# Mutations in an antibody Fv designed against a Burkholderiaceae copper chaperone

Target, a copper chaperone from Burkholderiaceae: MEFLLDHALDDEAARAVKHEIWRVDPDAKVQIDRATSRVTVDSWLFPEEFVVAFEDAGFTVRINDH

Starting Fv, numbered sequentially along each of its chains, VH and VL: VH: EVQLVESGGGLVQPKGSLKLSCAASGFTFSSATMNWVRQAPGKGLEWVARIDRKSRNYATYYADSVKDRFTISRDDSQSMLYLQMNNLKTEDTAMYYCVRYQVRLDSSGIVGLYIYWGQGTLVTVSA VL: DIQMTQSTSSLSASLGDRVTISCRASQDIRELLNWYQQKPDGTVKVLIYYADILESGVPSRFSGSGSGTDYSLTISNLEQEDIATYFCQQDLLPRWTFGGGTKLEIK

The two are predicted to dock like this:
Amino acid sequence: MEFLLDHALDDEAARAVKHEIWRVDPDAKVQIDRATSRVTVDSWLFPEEFVVAFEDAGFTVRINDH
Amino acid sequence: EVQLVESGGGLVQPKGSLKLSCAASGFTFSSATMNWVRQAPGKGLEWVARIDRKSRNYATYYADSVKDRFTISRDDSQSMLYLQMNNLKTEDTAMYYCVRYQVRLDSSGIVGLYIYWGQGTLVTVSA
Amino acid sequence: DIQMTQSTSSLSASLGDRVTISCRASQDIRELLNWYQQKPDGTVKVLIYYADILESGVPSRFSGSGSGTDYSLTISNLEQEDIATYFCQQDLLPRWTFGGGTKLEIK
């Protein structure tokens, strides 16, 4: 599943995002493209489970189904 | 400015009860995870309890040493954190700190991890 | 639970020295490690989070490093105000655990 965030991710932001994802699913595999603010999550959970993590960090998030 | 002000500490006898409070200001309290951490005299830091933010359904966690005796709670409308301590023991004697933990995007678009400690309130449990 | 070990409980050094404080976790904590400074008056503040990110307002003579299970805090050019106890803390699990602390004294 892929998420689009509304802000660029520096190194600290990327670490914070990974940590919030791992709080939802500690076994998730996370790939972050910082330049495009794209976060790819490999998890058995639904994308909606992770939206809370991004919103709590203050991002506006869009689930990218394409 | 972020402020965390603990209160309610004091001298109490074993098996007694005490309720600690932490008044918070300067941040969005409902989006923060809140913790109690204690330090016995001459000892290190010991985590006591955690209550998650509203979006995590206020999930609670306790150290084994306090489970079933202590209850963490919060009131987001008043920006207050609480610790109800029952059946107190001499080993509960410590300075108790309120600790804010929050991931937050600031107005310039930078994500930060915000960890702030209060000044602490002293609990003394003695006969 | 994740055990955090600071093998040095007390450290004495001179002004201007460079010191390194070690912290070991009982399992991989994925660089989710914080360093705290506790001043003699009991005041606690975060110095470093995510193993190597310096908190805003903390002097650049403080630095963190490490990965997996092994972490360190380095203080260069020691100053009198650095008299404190330093604690590491794992942030991987909600049940926080702290190292035993390293008390730094200046000769």

All structures and binding outcomes described here were computed rather than measured.

## Step 1: VL L32S

According to the structural model, VL L32S decreased binding relative to the starting design. VL Leu32, in CDR-L1, had packed against target His19 and Trp22. Serine offered only a hydrogen bond to His19, while VH Tyr101 and VL Asp91 lost theirs to that histidine. A small polar group was probably a poor substitute for hydrophobic cover over these rings.

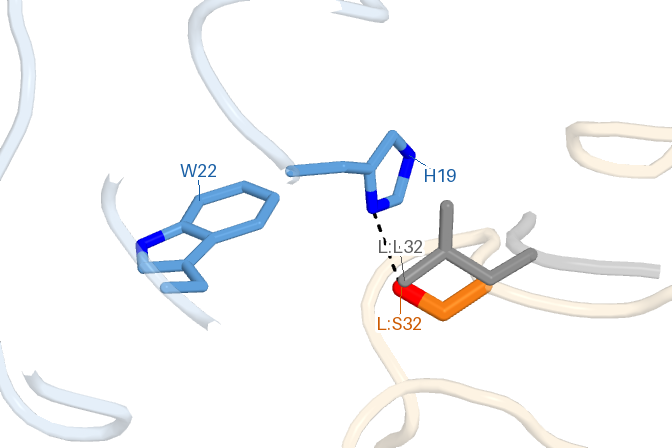
VL L32S beside target His19 and Trp22, with the old side chain in gray, the new one in orange and target residues in blue. Dashes in these pictures mark polar contacts in a single prediction; the text follows the consensus of the predictions, so the two can differ.

## Step 2: VL Y50M

The model output for VL Y50M was impaired binding. Methionine kept this CDR-L2 position's backbone hydrogen bond to target Arg15 and its packing on Arg15 and Ala16, and even reached target His19. The contacts did not explain the loss, although a flexible chain may fit less well than a rigid ring.

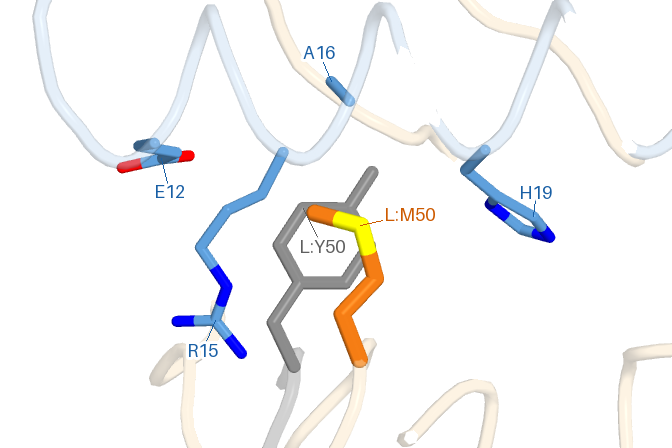
VL Y50M with target Glu12, Arg15, Ala16 and His19.

## Step 3: VH L105Y/VL R30H

Introduced into the running best, VH L105Y/VL R30H produced a large predicted loss in binding. VH Leu105 had formed a backbone hydrogen bond with target Ala57 and rested on Gly58 and Phe59. VL Arg30 had lain against target Trp22 and bonded to the Pro26 backbone. The variant could not be placed reliably, and neither mutation could be blamed individually.

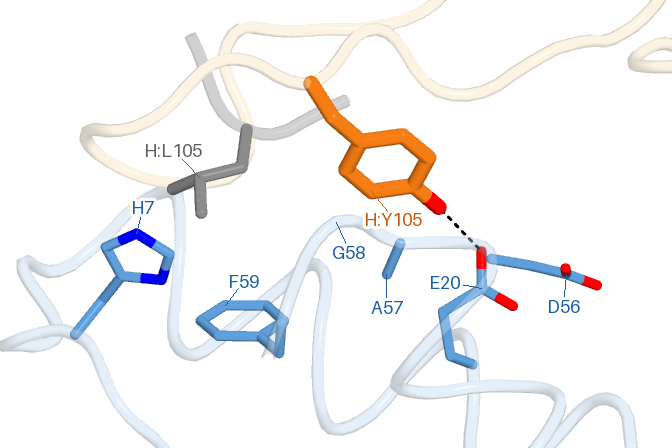
VH L105Y with target His7, Ala57, Gly58 and Phe59.

## Step 4: VH V103I/VL E31Y

In the structural model, VH V103I/VL E31Y increased binding, and both mutations entered the running best. In CDR-H3, VH Val103 had packed only on target Glu20, whereas isoleucine also reached His19 and Ala57. VL Glu31 had lacked a stable contact, but tyrosine lay against target Arg15 and Trp22 and hydrogen-bonded to the Arg15 backbone. VL Tyr50 also gained packing and a hydrogen bond with target His19. Fuller coverage of this helix probably helped, though the two contributions were not separated.

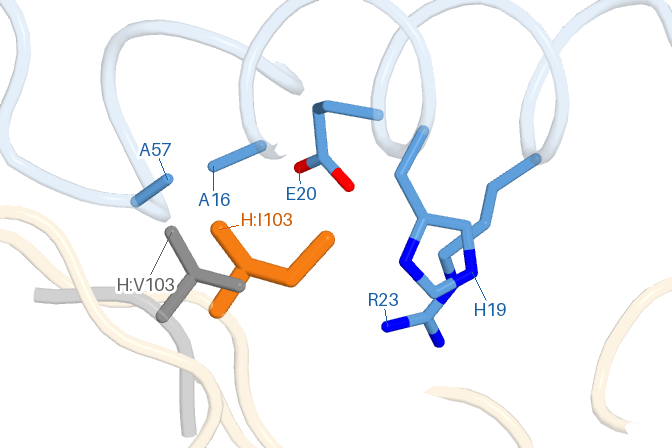
VH V103I with target Ala16, His19, Glu20, Arg23 and Ala57.

## Step 5: VH T33F

For VH T33F, the model returned essentially unaltered binding, and the mutation was not kept. VH Thr33, in CDR-H1, had hydrogen-bonded to target Arg23, and phenylalanine packed against it instead. That arginine gained a hydrogen bond from VH Tyr101 but lost its salt bridge to VH Asp52, changes that may have cancelled.

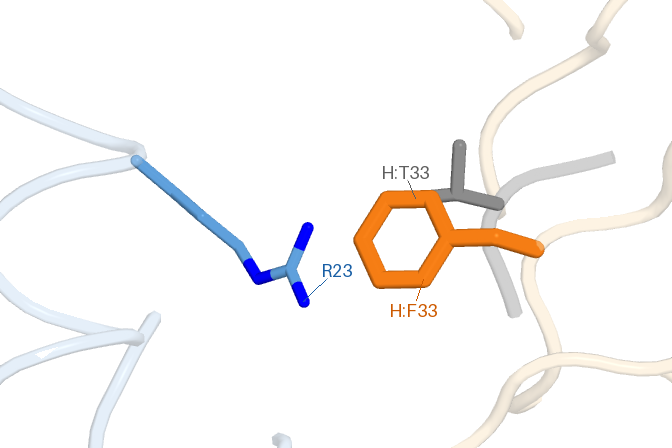
VH T33F beside target Arg23.

## Step 6: VH Y101K

Placed in the running best, VH Y101K produced a large loss in predicted binding. VH Tyr101, in CDR-H3, had hydrogen-bonded to target His19, and the lysine variant gave no dependable binding geometry. A positive charge near target His19 and Arg23 was plausibly repelled.

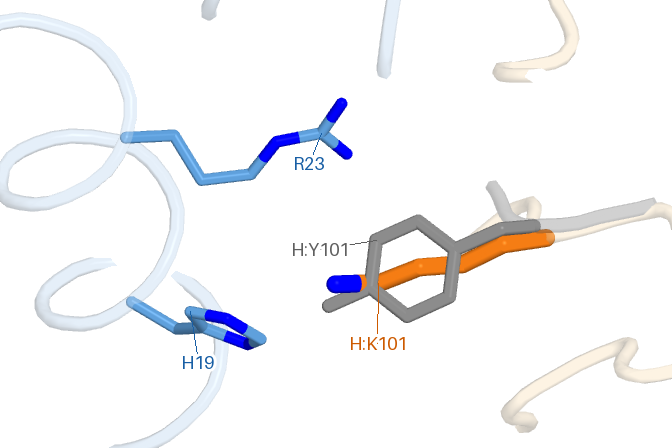
VH Y101K laid onto the earlier design's pose, with target His19 and Arg23.

## Step 7: VL R30W

According to the model, VL R30W sharply decreased binding. The complex became too uncertain to assign new contacts. Arginine can lay its long chain on target Trp22 while donating a hydrogen bond to the Pro26 backbone, a combination that a ring probably could not reproduce here.

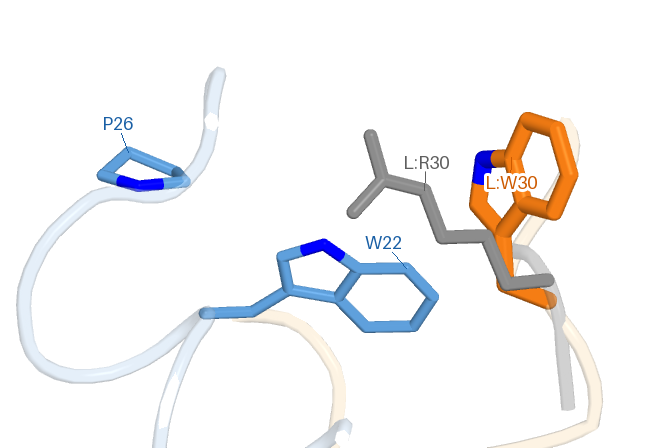
VL R30W with target Trp22 and Pro26.

## Step 8: VH R53T

The model output for VH R53T was improved binding, and the mutation was carried forward. VH Arg53, in CDR-H2, had formed salt bridges with target Glu20 and Asp56 but sat near the like charge of target Arg23. Threonine hydrogen-bonded to Asp56, while VH Arg56 took over both salt bridges and packed on target Ala53. The gain may have come from easing repulsion while the acidic residues still had a partner.

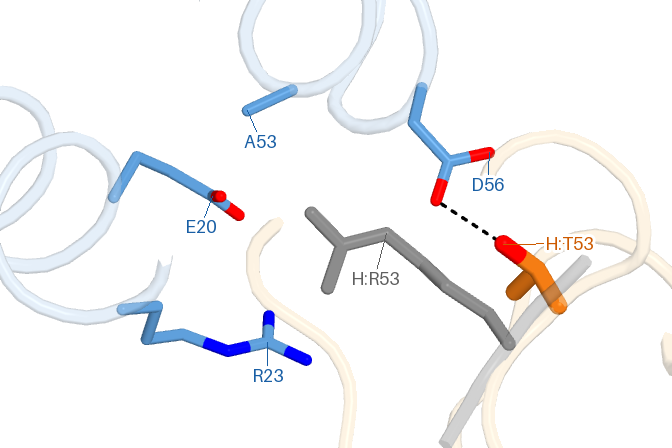
VH R53T with target Glu20, Arg23, Ala53 and Asp56.

## Step 9: VL R95S

Added to the running best, VL R95S produced no net change in predicted binding and was set aside. Neither arginine nor serine engaged the target consistently from this CDR-L3 position.

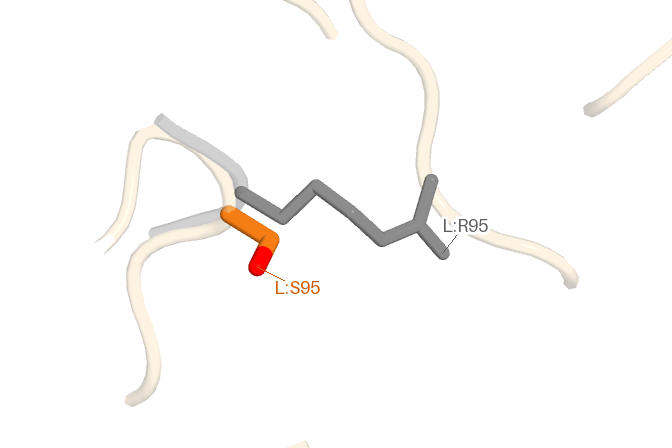
VL R95S, with no target residue close enough to be drawn.

## Step 10: VH Y101E

The structural model indicated that VH Y101E increased binding, making this variant the running best. Glutamate gave up the tyrosine's hydrogen bond and only grazed target His19 and Arg23. New packing joined VH Ser55 to target Val52, VH Ile103 to target Ala16, and VH Leu113 to target His19. However, VH Asp52 lost its salt bridge to target Arg23, and VH Arg56 lost its contacts with target Ala53 and Asp56. These mixed changes gave no clear explanation, but the contrast with lysine suggested that negative charge suited the surroundings of Arg23.

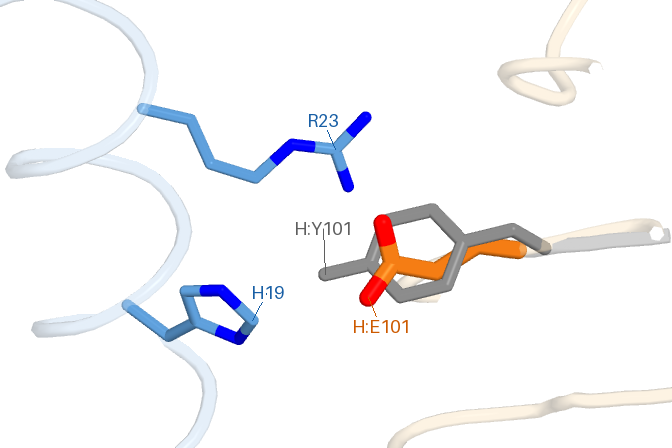
VH Y101E with target His19 and Arg23.

## Step 11: VH L105A/VL Y31I

Modelling of VH L105A/VL Y31I gave roughly unaltered binding, and the pair was not adopted. VH Ala105 kept the backbone bond to target Ala57 and packed on Gly58 and Phe59, where leucine had met His7 and Gly58. VL Ile31 still packed on target Arg15, without the tyrosine's hydrogen bond or Trp22 contact. The surviving contacts may have been the more important ones.

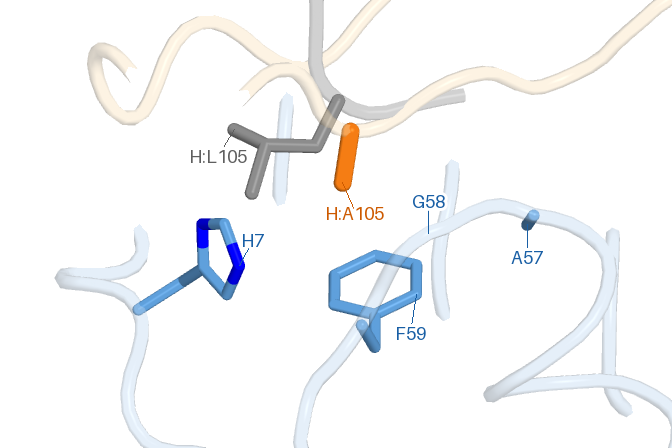
VH L105A with target His7, Ala57, Gly58 and Phe59.

## Step 12: VL Y31F/Y50H

Introduced together, VL Y31F/Y50H produced no net change in computed binding, so the running best stood. VL Phe31 lost the hydrogen bond to target Arg15 but packed on Arg15, Lys18 and Trp22. VL His50 preserved the tyrosine's hydrogen bonds to target Arg15 and His19, though not its Arg15 packing. Elsewhere, a new salt bridge from VH Glu101 to target Arg23 may have offset the separation of VL Tyr49 from target Glu12.

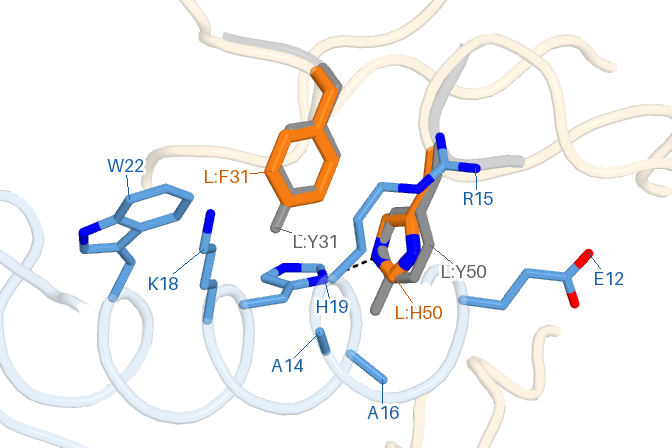
VL Y31F/Y50H with target Arg15, Ala16, Lys18, His19 and Trp22.

## Step 13: VH L113F

According to the structural model, VH L113F left binding about the same, and leucine was retained. Both side chains packed on target His19 from CDR-H3. A new hydrogen bond from VH Arg104 to the target Asp56 backbone brought no evident benefit.

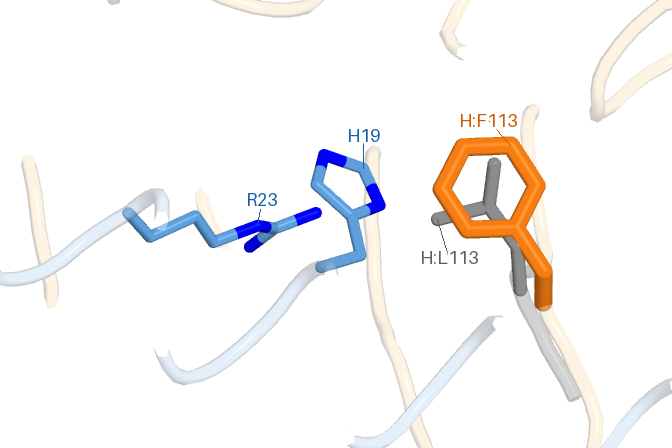
VH L113F with target His19 and Arg23.

## Step 14: VL L32I

The prediction for VL L32I was essentially unaltered binding, and the mutation was dropped. Isoleucine covered target His19 and Trp22 as leucine had, and VL Leu92 also reached Trp22. Either aliphatic side chain appeared able to supply the packing that serine had lacked.

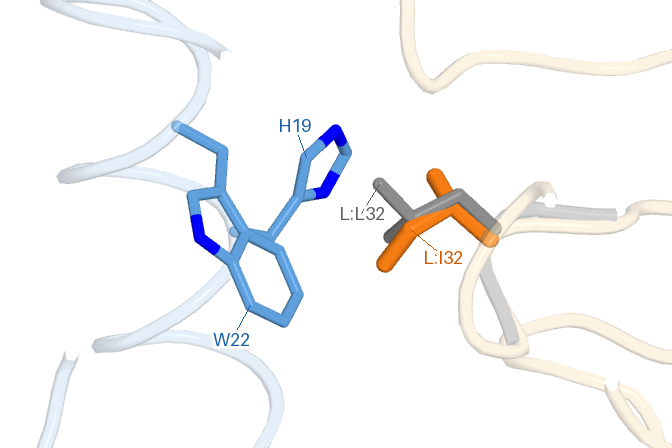
VL L32I with target His19 and Trp22.

## Step 15: VL Y50V

Introduced into the running best, VL Y50V produced a large predicted loss in binding. VL Tyr50 had spanned target Arg15, Ala16 and His19, hydrogen-bonding to Arg15 and His19. No trustworthy arrangement emerged for the variant, whose short, branched valine probably could not cover the same stretch of helix.

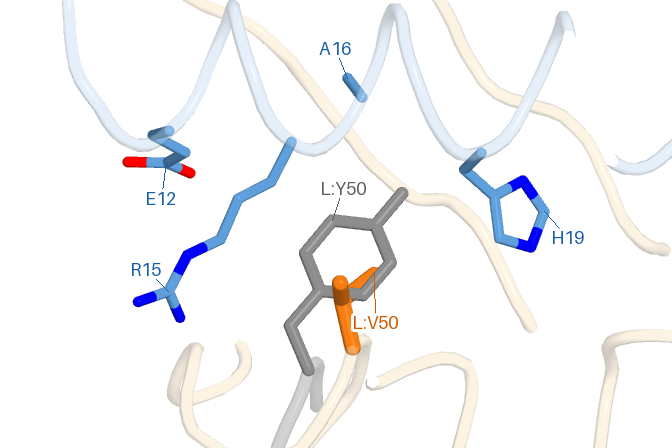
VL Y50V with target Glu12, Arg15, Ala16 and His19.

## Step 16: VH T33F/VL L32Y

In the model, VH T33F/VL L32Y greatly decreased binding. VH Phe33 again traded a hydrogen bond for packing on target Arg23. VL Tyr32 kept the leucine's packing and added hydrogen bonding to the target backbone, and Arg23 gained salt bridges. However, VL Tyr31 lost its bond to target Arg15 and its Trp22 packing, and VH Leu113 left target His19. Because VH T33F alone had been neutral, crowding by VL Tyr32 was the likelier cause, although that comparison involved an earlier running best.

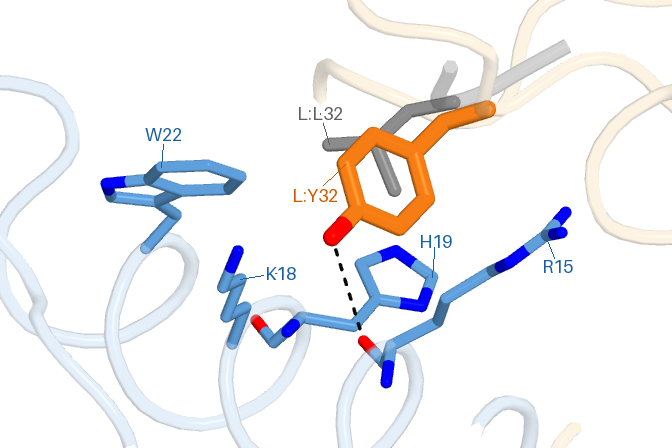
VL L32Y with target Arg15, Lys18, His19 and Trp22.

## Step 17: VL Y50M

In the updated running best, the model output for VL Y50M was again impaired binding. Methionine held on to target Arg15 and Ala16 but lacked the tyrosine's packing and hydrogen bond with His19. VH Thr33 also lost its bond to target Arg23, while VH Glu101 gained a salt bridge there. Taken together, the variants at VL position 50 suggested a preference for a polar aromatic ring.

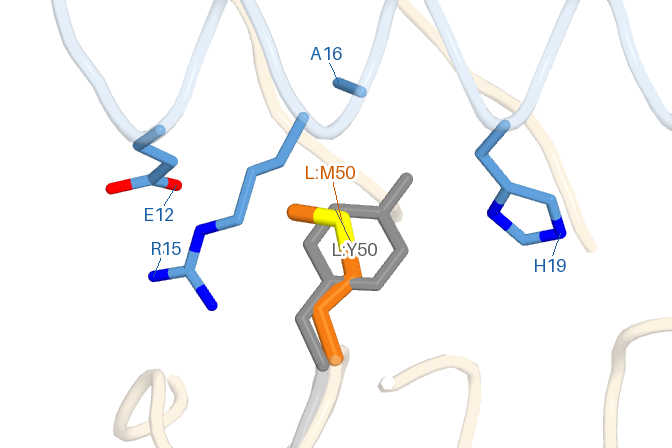
VL Y50M beside target Glu12, Arg15, Ala16 and His19.

## Step 18: VL L93D

Added to the running best, VL L93D produced no net change in predicted binding and was not kept. VL Leu93, in CDR-L3, had only brushed target Pro26, and aspartate made no lasting contact, consistent with a peripheral position.

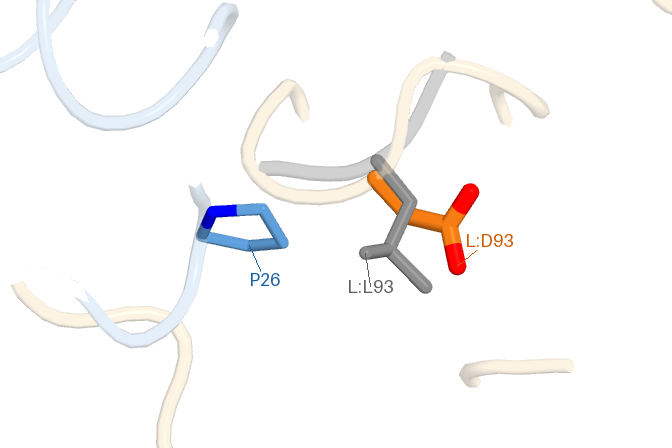
VL L93D near target Pro26.

## The overall best: VH R53T/Y101E/V103I with VL E31Y

The best design came from step 10. It had a confidently modelled interface and was predicted to bind far better than the starting Fv.

Final sequence: VH: EVQLVESGGGLVQPKGSLKLSCAASGFTFSSATMNWVRQAPGKGLEWVARIDTKSRNYATYYADSVKDRFTISRDDSQSMLYLQMNNLKTEDTAMYYCVREQIRLDSSGIVGLYIYWGQGTLVTVSA VL: DIQMTQSTSSLSASLGDRVTISCRASQDIRYLLNWYQQKPDGTVKVLIYYADILESGVPSRFSGSGSGTDYSLTISNLEQEDIATYFCQQDLLPRWTFGGGTKLEIK

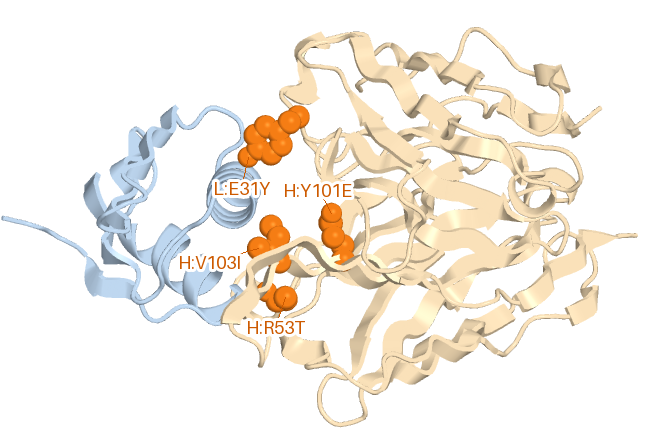
The whole final complex, with the target in pale blue, the binder in pale orange and side chains that differ from the start as orange spheres.

## What the predictions favored

The predictions favored close coverage of the target helix bearing Arg15, Ala16, His19 and Trp22. This called for arginine at VL 30, leucine or isoleucine at VL 32, and a polar ring at VL 50, either tyrosine or, as tested alongside VL Y31F, histidine. Isoleucine at VH 103 and tyrosine at VL 31 helped as a pair, and other hydrophobic residues at VL 31 were tolerated in double mutants. Beside this helix, VH 105 held target Ala57 through its backbone with either leucine or alanine.

Near target Arg23, the predictions favored less positive charge, with threonine at VH 53 and glutamate at VH 101. The mutations at VL 93 and VL 95 made little difference. The modelled outcomes argued against lysine at VH 101, tryptophan at VL 30, serine at VL 32, and methionine or valine at VL 50, and against the ring-adding pairs VH L105Y/VL R30H and VH T33F/VL L32Y.